User: What surface does this minibinder cover on its target, a kinase-like protein from Agaricomycetidae?

Target: MAPAHMPTIKPFMSRIGIIVVDFEYSAVNPLAFDIANHFHEWTANYHSDVPHILDPSRYPTLEQRRNFYVGYLQHAASSLSDVAGESPSPASEKDLATLERQVRIWSAASHGMWAIWGIVQARDDLARGETQPEFDYIGYAQCRMQSFRREVEALGI

Starting binder: MRRRRSEASRRLIRLIPRHFEEGRKDGLSPDEAFERAVVALTNSDDPEDAPVARALLRLLRRR

In silico complex, binder last:
């Protein structure tokens, strides 16, 4: 992992994810959606024998997610300290719990969005007459939708 | 920068999170908010959106 003195958390994390297209998908989106996308990159292995299958056992643990939130919120607080005129407080347990809840909700939405992306990619391959696609985009979309259903069920809401 | 992805892909990636967030603010559950976002694409003026949305609805409704 790159040292903590690297630029903002978002660019730093994109570099370690080896996701060349993260930059193109970094539109103005909710923070929790961006974090969920990052955590899902932990589950990907695009160099494996089945690059279209995400491995849920590689998802960051609760402790790893909380450590990430602490760092992320501290960077956000540092950016605002000059303007607020009041020293930012360390992240409270309430702030961490709120962020974790939002990340879990947006994690499901992330699966759905990437499933859509997979369908579009598969259609683009077909439109180009691709007979030997390098990536099984339909299998990917199916994997992401199965994860969507699993995570929505786990949310219970 | 060169256009490496279809405009449909980029547009959908922007619009689905927005529609999902709006549904959540309206009180929909996560699955309801996502399905509403996908259904909205079946009614889109862009002819490429509806087939993609229909394919996704089939995946969403599978066991």

Model: Its three helices cover a largely helical, hydrophobic patch. Target Met113, Ile116, Ile119, Met145 and Phe148 form the middle, with Ile105 and Trp106 to one side and Arg123 and Arg149 at the rim. All structures and outcomes here are computed, and no affinity is measured.

User: What does R2P+E21G do? Binder Arg2 has no steady contact, and Glu21 rests on target Trp106.

Model: It is predicted to boost binding and becomes the baseline. Pro2 has no steady contact either, and Gly21 only grazes target Trp106, so the contacts don't explain the gain.

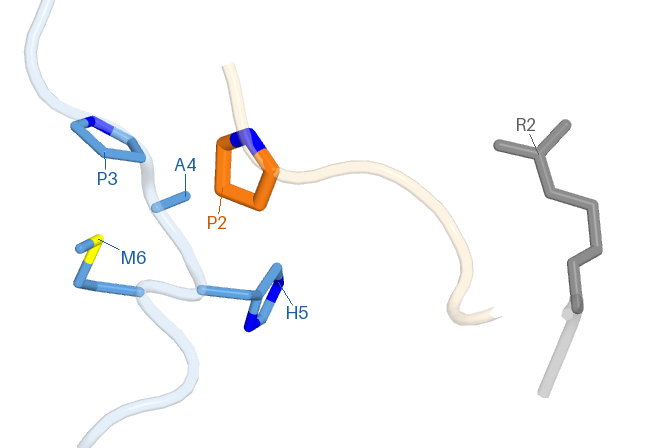
R2P near target Pro3, Ala4, His5 and Met6, with the old side chain gray, the new one orange and target residues blue. Only one of the repeated predictions is pictured each time, with dashes for its possible hydrogen bonds; the text follows the consensus of the predictions, so the two can differ.

User: What about F20R+L59P? Binder Phe20 lies on target Ile105, Trp106 and Ala109, while Leu59 touches target Met145 and makes a backbone hydrogen bond to Arg149.

Model: Predicted binding is greatly reduced, and no reliable pose emerges. Arginine brings charge to a nonpolar patch and proline tends to break helices, so either could be responsible.

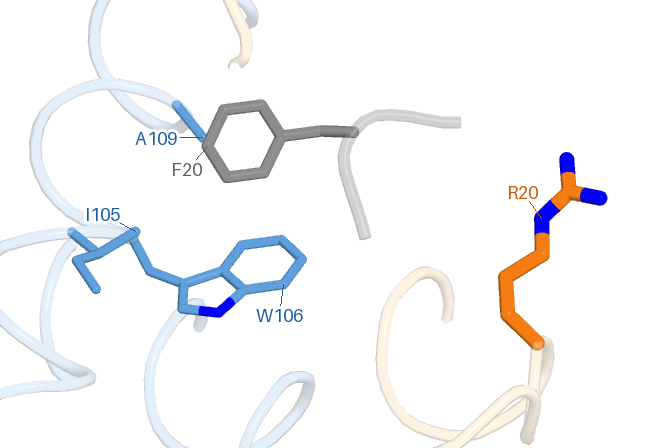
F20R beside target Ile105, Trp106 and Ala109.

User: And M1P+R5V? In the baseline, binder Met1 contacts target Phe135, and Arg5 lies against target Trp117.

Model: This ranks far worse, with no dependable placement of the binder. Its opening loop may need long, flexible side chains to reach those aromatic rings.

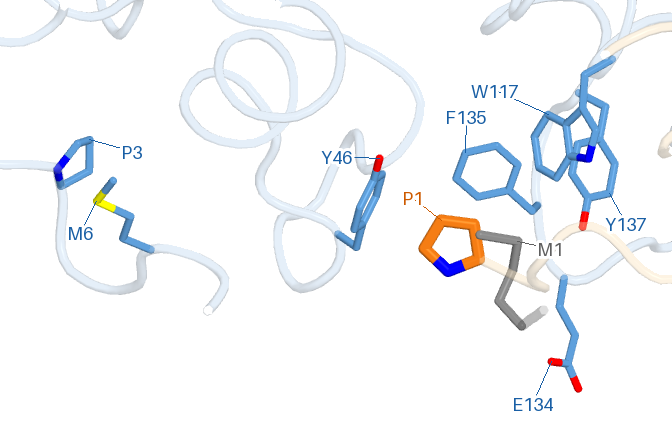
M1P with target Tyr46, Trp117, Phe135 and Tyr137.

User: How does R3W+S29I+P30L fare? Binder Arg3 forms a salt bridge with target Asp125 near Arg128, Ser29 brushes target Ile157, and Pro30 sits on target Leu155 and Ile157.

Model: It is predicted to weaken binding severely, leaving the pose uncertain. Tryptophan cannot make the salt bridge, and serine followed by proline often starts a helix well, so both regions may suffer.

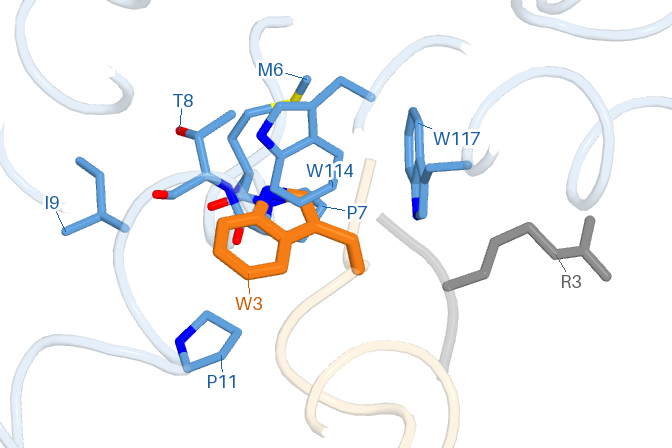
R3W near target Met6, Pro7, Trp114 and Trp117.

User: What happens with S6P+A55E? Binder Ser6 skims target Asp124, and Ala55 meets target Ile119.

Model: Predicted binding is improved, and both substitutions join the baseline. Pro6 has no lasting contact, Glu55 still meets target Ile119, and binder Leu59 loses target Met145. The contacts offer no clear cause, though proline might steady the start of the first helix.

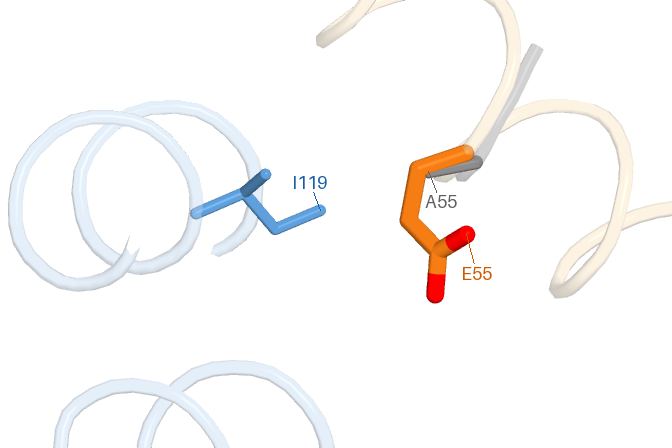
A55E beside target Ile119.

User: What of I16V+F20I? Binder Ile16 presses on target Met113 and Ile116, and Phe20 covers target Ile105, Trp106 and Ala109.

Model: The pair is predicted to be very damaging, and the model finds no convincing pose. Both side chains stay hydrophobic but shrink. Losing the flat ring beside target Trp106 is a plausible cause, although this design cannot separate the two.

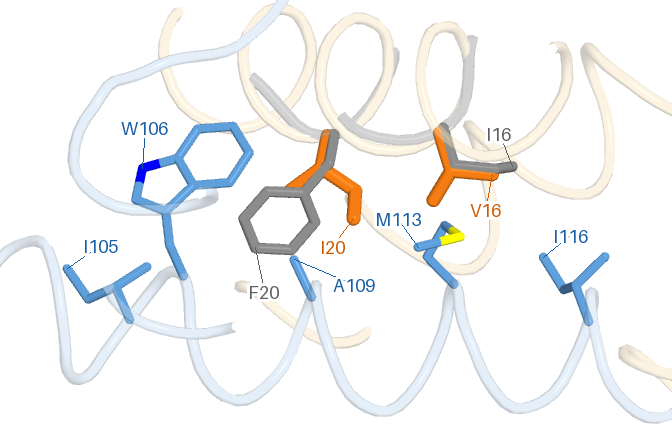
I16V+F20I with target Ile105, Trp106, Ala109, Met113 and Ile116.

User: And L12A+E55L? Binder Leu12 touches target Ile116, and Glu55 touches target Ile119.

Model: This is predicted to diminish binding sharply. Leu55 keeps its partner, but Ala12 has none. Binder Asp31 also loses target Phe148, and Phe34 loses target Ile116. Alanine is probably too short to reach the hydrophobic center, which may loosen nearby packing.

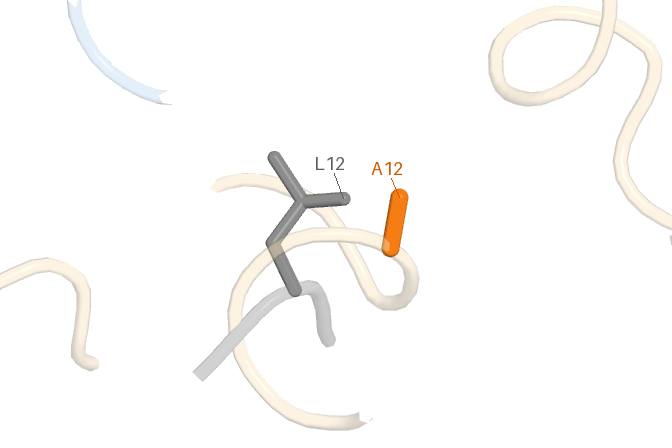
L12A, with no target residue close enough to be drawn.

User: How about I13L+L41D? Binder Ile13 rests on target Met113 and Trp114, while Leu41 grazes target Ile116.

Model: It ranks far worse and yields no trustworthy pose. Aspartate at a hydrophobic helix position could destabilize the binder or bury a charge, but the change at 13 may contribute too.

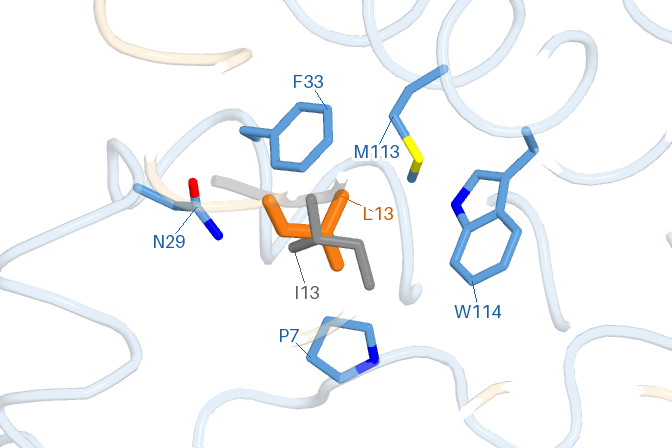
I13L among target Asn29, Phe33, Met113 and Trp114.

User: What about A8V+I13L+R14E? Of these binder residues, only Ile13 has steady contacts, with target Met113 and Trp114.

Model: Predicted binding is much reduced, and the pose shifts. Val8 reaches target Ile116 and Val120, Leu13 keeps only target Met113, and Glu14 has no steady partner. Binder Met1 and Leu59 gain contacts, yet these apparently don't compensate for the altered fit. Both designs with Leu13 do poorly, though neither isolates it.

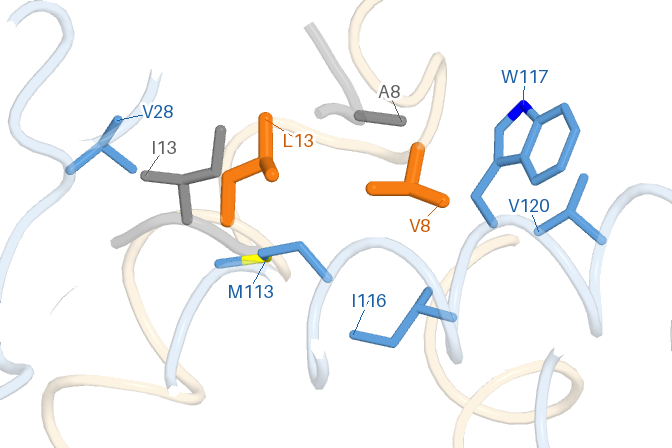
A8V+I13L with target Met113, Ile116, Trp117 and Val120.

User: What does I16V+F34Y+L56T do? Binder Ile16 contacts target Met113 and Ile116; Phe34 lies on target Gly112, Ile116, Met145 and Phe148; and Leu56 touches target Ile116, Ile119 and Met145.

Model: It is predicted to strengthen binding, and all three enter the baseline. Tyr34 keeps the ring's contacts and adds a hydrogen bond to the backbone of target Gly112. Val16 keeps both partners, while Thr56 retains only target Ile116. Binder Leu12 gains target Val120, and Met1 gains target Trp117.

The new hydrogen bond may anchor the ring, but the credit belongs to the set. Val16 is workable here, which points to Ile20 as the likelier problem in I16V+F20I.

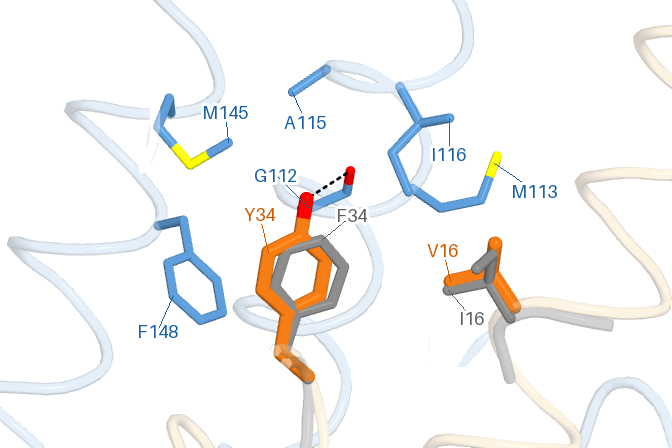
I16V+F34Y with target Gly112, Met113, Ile116, Met145 and Phe148.

User: And F20W+P30R? Binder Phe20 still covers target Ile105, Trp106 and Ala109, and Pro30 meets target Leu155 and Ile157.

Model: That design ranks far worse. The pose shifts, moving Trp20 onto target Phe148, Val152 and Ile157. Arg30 touches target Val152 and Glu153 and hydrogen-bonds to the Ile157 backbone, while binder Arg4 loses its salt bridge with target Asp125. The bulkier side chains may not fit the original arrangement.

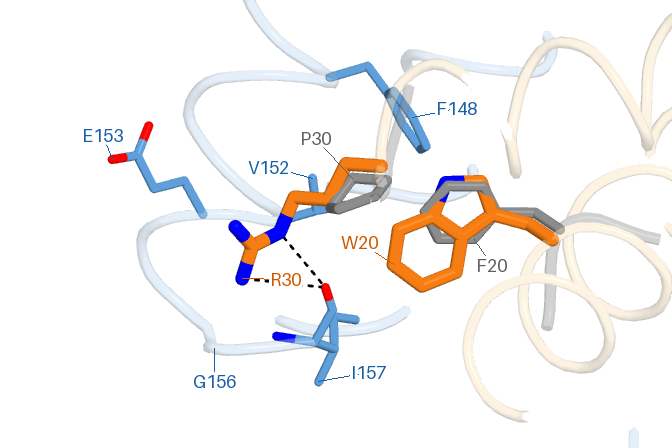
F20W+P30R with target Phe148, Val152, Glu153 and Ile157.

User: How does R4F+E48W fare? Binder Arg4 pairs with target Asp125, lies near Arg128 and makes a backbone hydrogen bond to Gln121. Binder Glu48 pairs with target Arg123.

Model: It is predicted to weaken binding. Phe4 has no steady contact, Trp48 leans on target Arg123 and Asp124, and binder Met1 loses target Tyr46 and Trp117. Aromatic packing seems a poor replacement for two salt bridges at this charged rim.

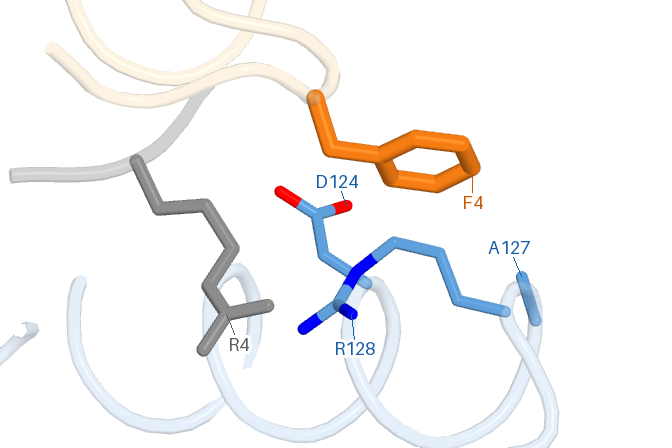
R4F near target Asp124, Ala127 and Arg128.

User: What happens with P17V+V38W? Binder Pro17 sits against target Phe33, and Val38 just reaches target Ile116.

Model: Predicted binding is heavily reduced, and the binder adopts a different pose. Val17 touches target Phe33, Trp106 and Met113, while Trp38 finds no steady partner. Removing proline may reshape the first helix, or tryptophan may crowd the bundle.

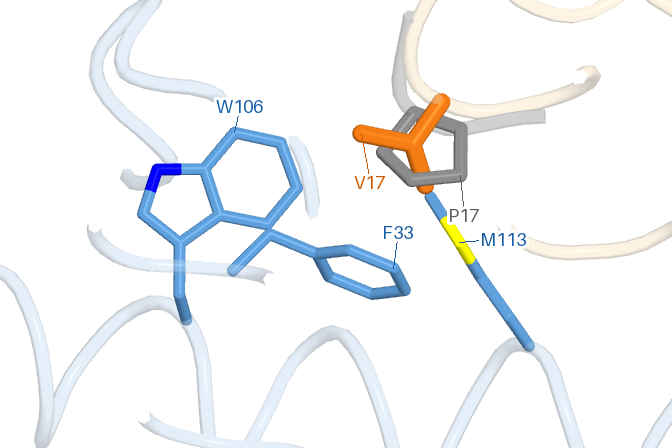
P17V with target Phe33, Trp106 and Met113.

User: What of I13R+R24K? Binder Ile13 rests on target Met113 and Trp114, and Arg24 skims target Ile105 and Ile157.

Model: Predicted binding is essentially unchanged, so the baseline stays. Arg13 keeps target Met113 and makes a backbone hydrogen bond to target Asn29, while Lys24 brushes target Ile105. Binder Leu12 trades target Val120 for Met113, and Val16 loses target Ile116. Position 13 may lie near enough to the edge to accommodate a charge.

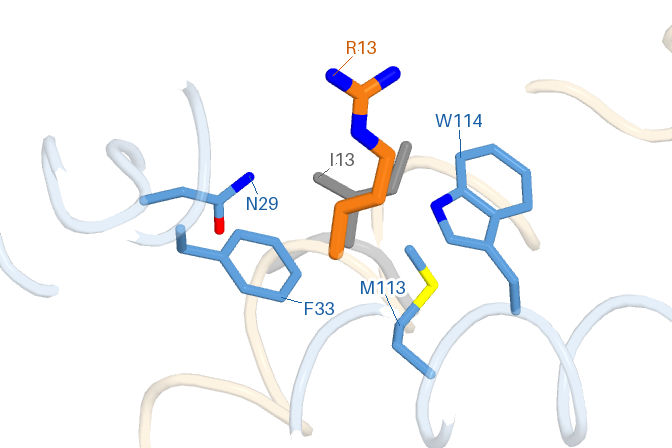
I13R among target Asn29, Phe33, Met113 and Trp114.

User: And M1I+L12N+E55P? Binder Met1 touches target Tyr46 and Trp117, Leu12 touches target Ile116, Trp117 and Val120, and Glu55 touches target Ile119.

Model: These are predicted to be highly damaging, with no reliable pose. Asparagine puts a polar group on a hydrophobic patch, proline may disrupt the third helix, and isoleucine has less reach than methionine. Any of them could matter.

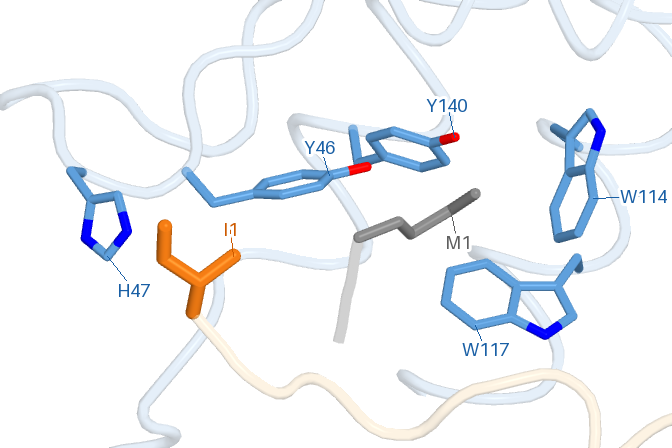
M1I near target Tyr46, Trp114, Trp117 and Tyr140.

User: What about R4E+F20I+L59Q? Binder Arg4 pairs with target Asp125, and Phe20 covers target Ile105, Trp106 and Ala109. Leu59 lies on target Ile119, Ala141 and Met145, with a backbone hydrogen bond to Arg149.

Model: The combination is predicted to diminish binding greatly. Neither Glu4 nor Ile20 holds a steady contact. Gln59 touches target Ile138 and Met145 and hydrogen-bonds to Gln142, which probably cannot offset a reversed charge and a missing ring.

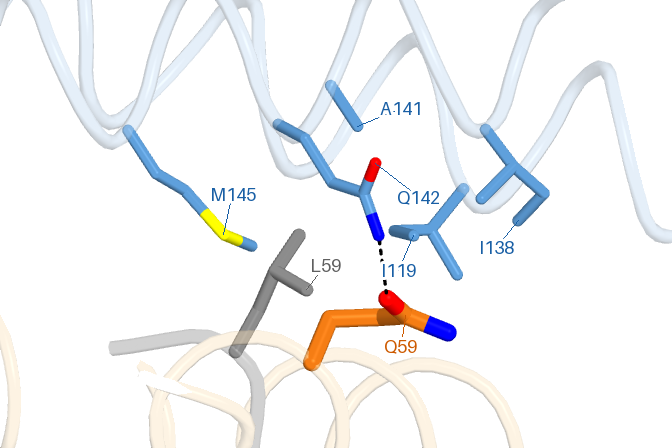
L59Q with target Ile119, Ile138, Ala141, Gln142 and Met145.

User: How does P2V+A8F+I13N do? Binder Pro2 grazes target Trp117, Phe135 and Tyr137, Ala8 grazes target Val120, and Ile13 rests on target Met113 and Trp114.

Model: It is predicted to be tolerated, ranking about level with the baseline, which is kept. Val2 has no steady partner, Phe8 settles on target Val120, and Asn13 only brushes target Tyr25, Asn29, Phe33 and Met113. The added packing at 8 may balance what is lost at 13.

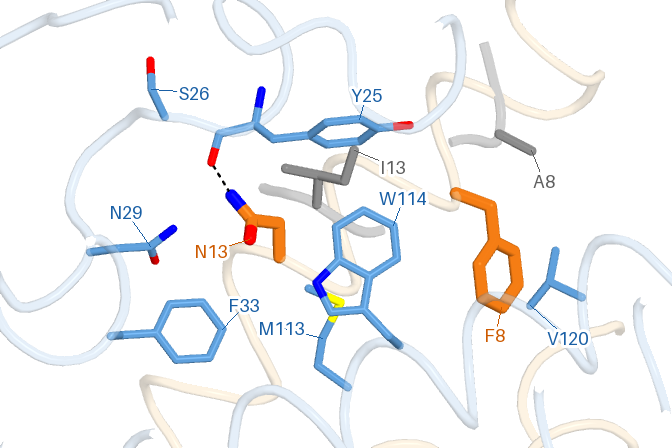
A8F+I13N with target Tyr25, Asn29, Phe33, Met113 and Val120.

User: Which design is best overall?

Model: The one carrying R2P+S6P+I16V+E21G+F34Y+A55E+L56T. It ranks far better than the start and has a confidently predicted interface.

Its sequence is: MPRRRPEASRRLIRLVPRHFGEGRKDGLSPDEAYERAVVALTNSDDPEDAPVARETLRLLRRR

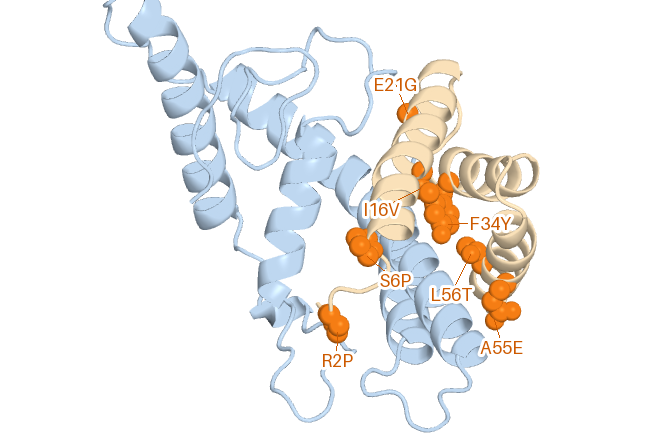
The final complex, with the target pale blue, the binder pale orange and side chains that differ from the start as orange spheres.

User: What does this target want from a binder?

Model: The predictions favor a hydrophobic center with matched charges at the rim, though grouped substitutions make each position's role an inference. On the binder, they favor leucine at 12 and a compact aliphatic residue at 16 over target Ile116, phenylalanine at 20 against target Ile105, Trp106 and Ala109, and tyrosine at 34, whose hydroxyl can reach the target's Gly112 backbone. Binder Leu59 and Leu60 cover target Met145, while Pro17 and Pro30 fit against target Phe33 and Ile157, respectively.

At the rim, they favor binder Arg4 opposite target Asp125, binder Glu48 opposite target Arg123, and binder Met1 reaching target Tyr46 and Trp117. Binder position 13 can accept arginine or asparagine in the combinations tried.

The predictions argue against replacing binder Phe20, making Leu12 small or polar, trading salt bridges for aromatic rings, enlarging Pro30, or putting proline at 55 or 59. New contacts that come with a shifted pose are not enough, as every such design ranks far worse.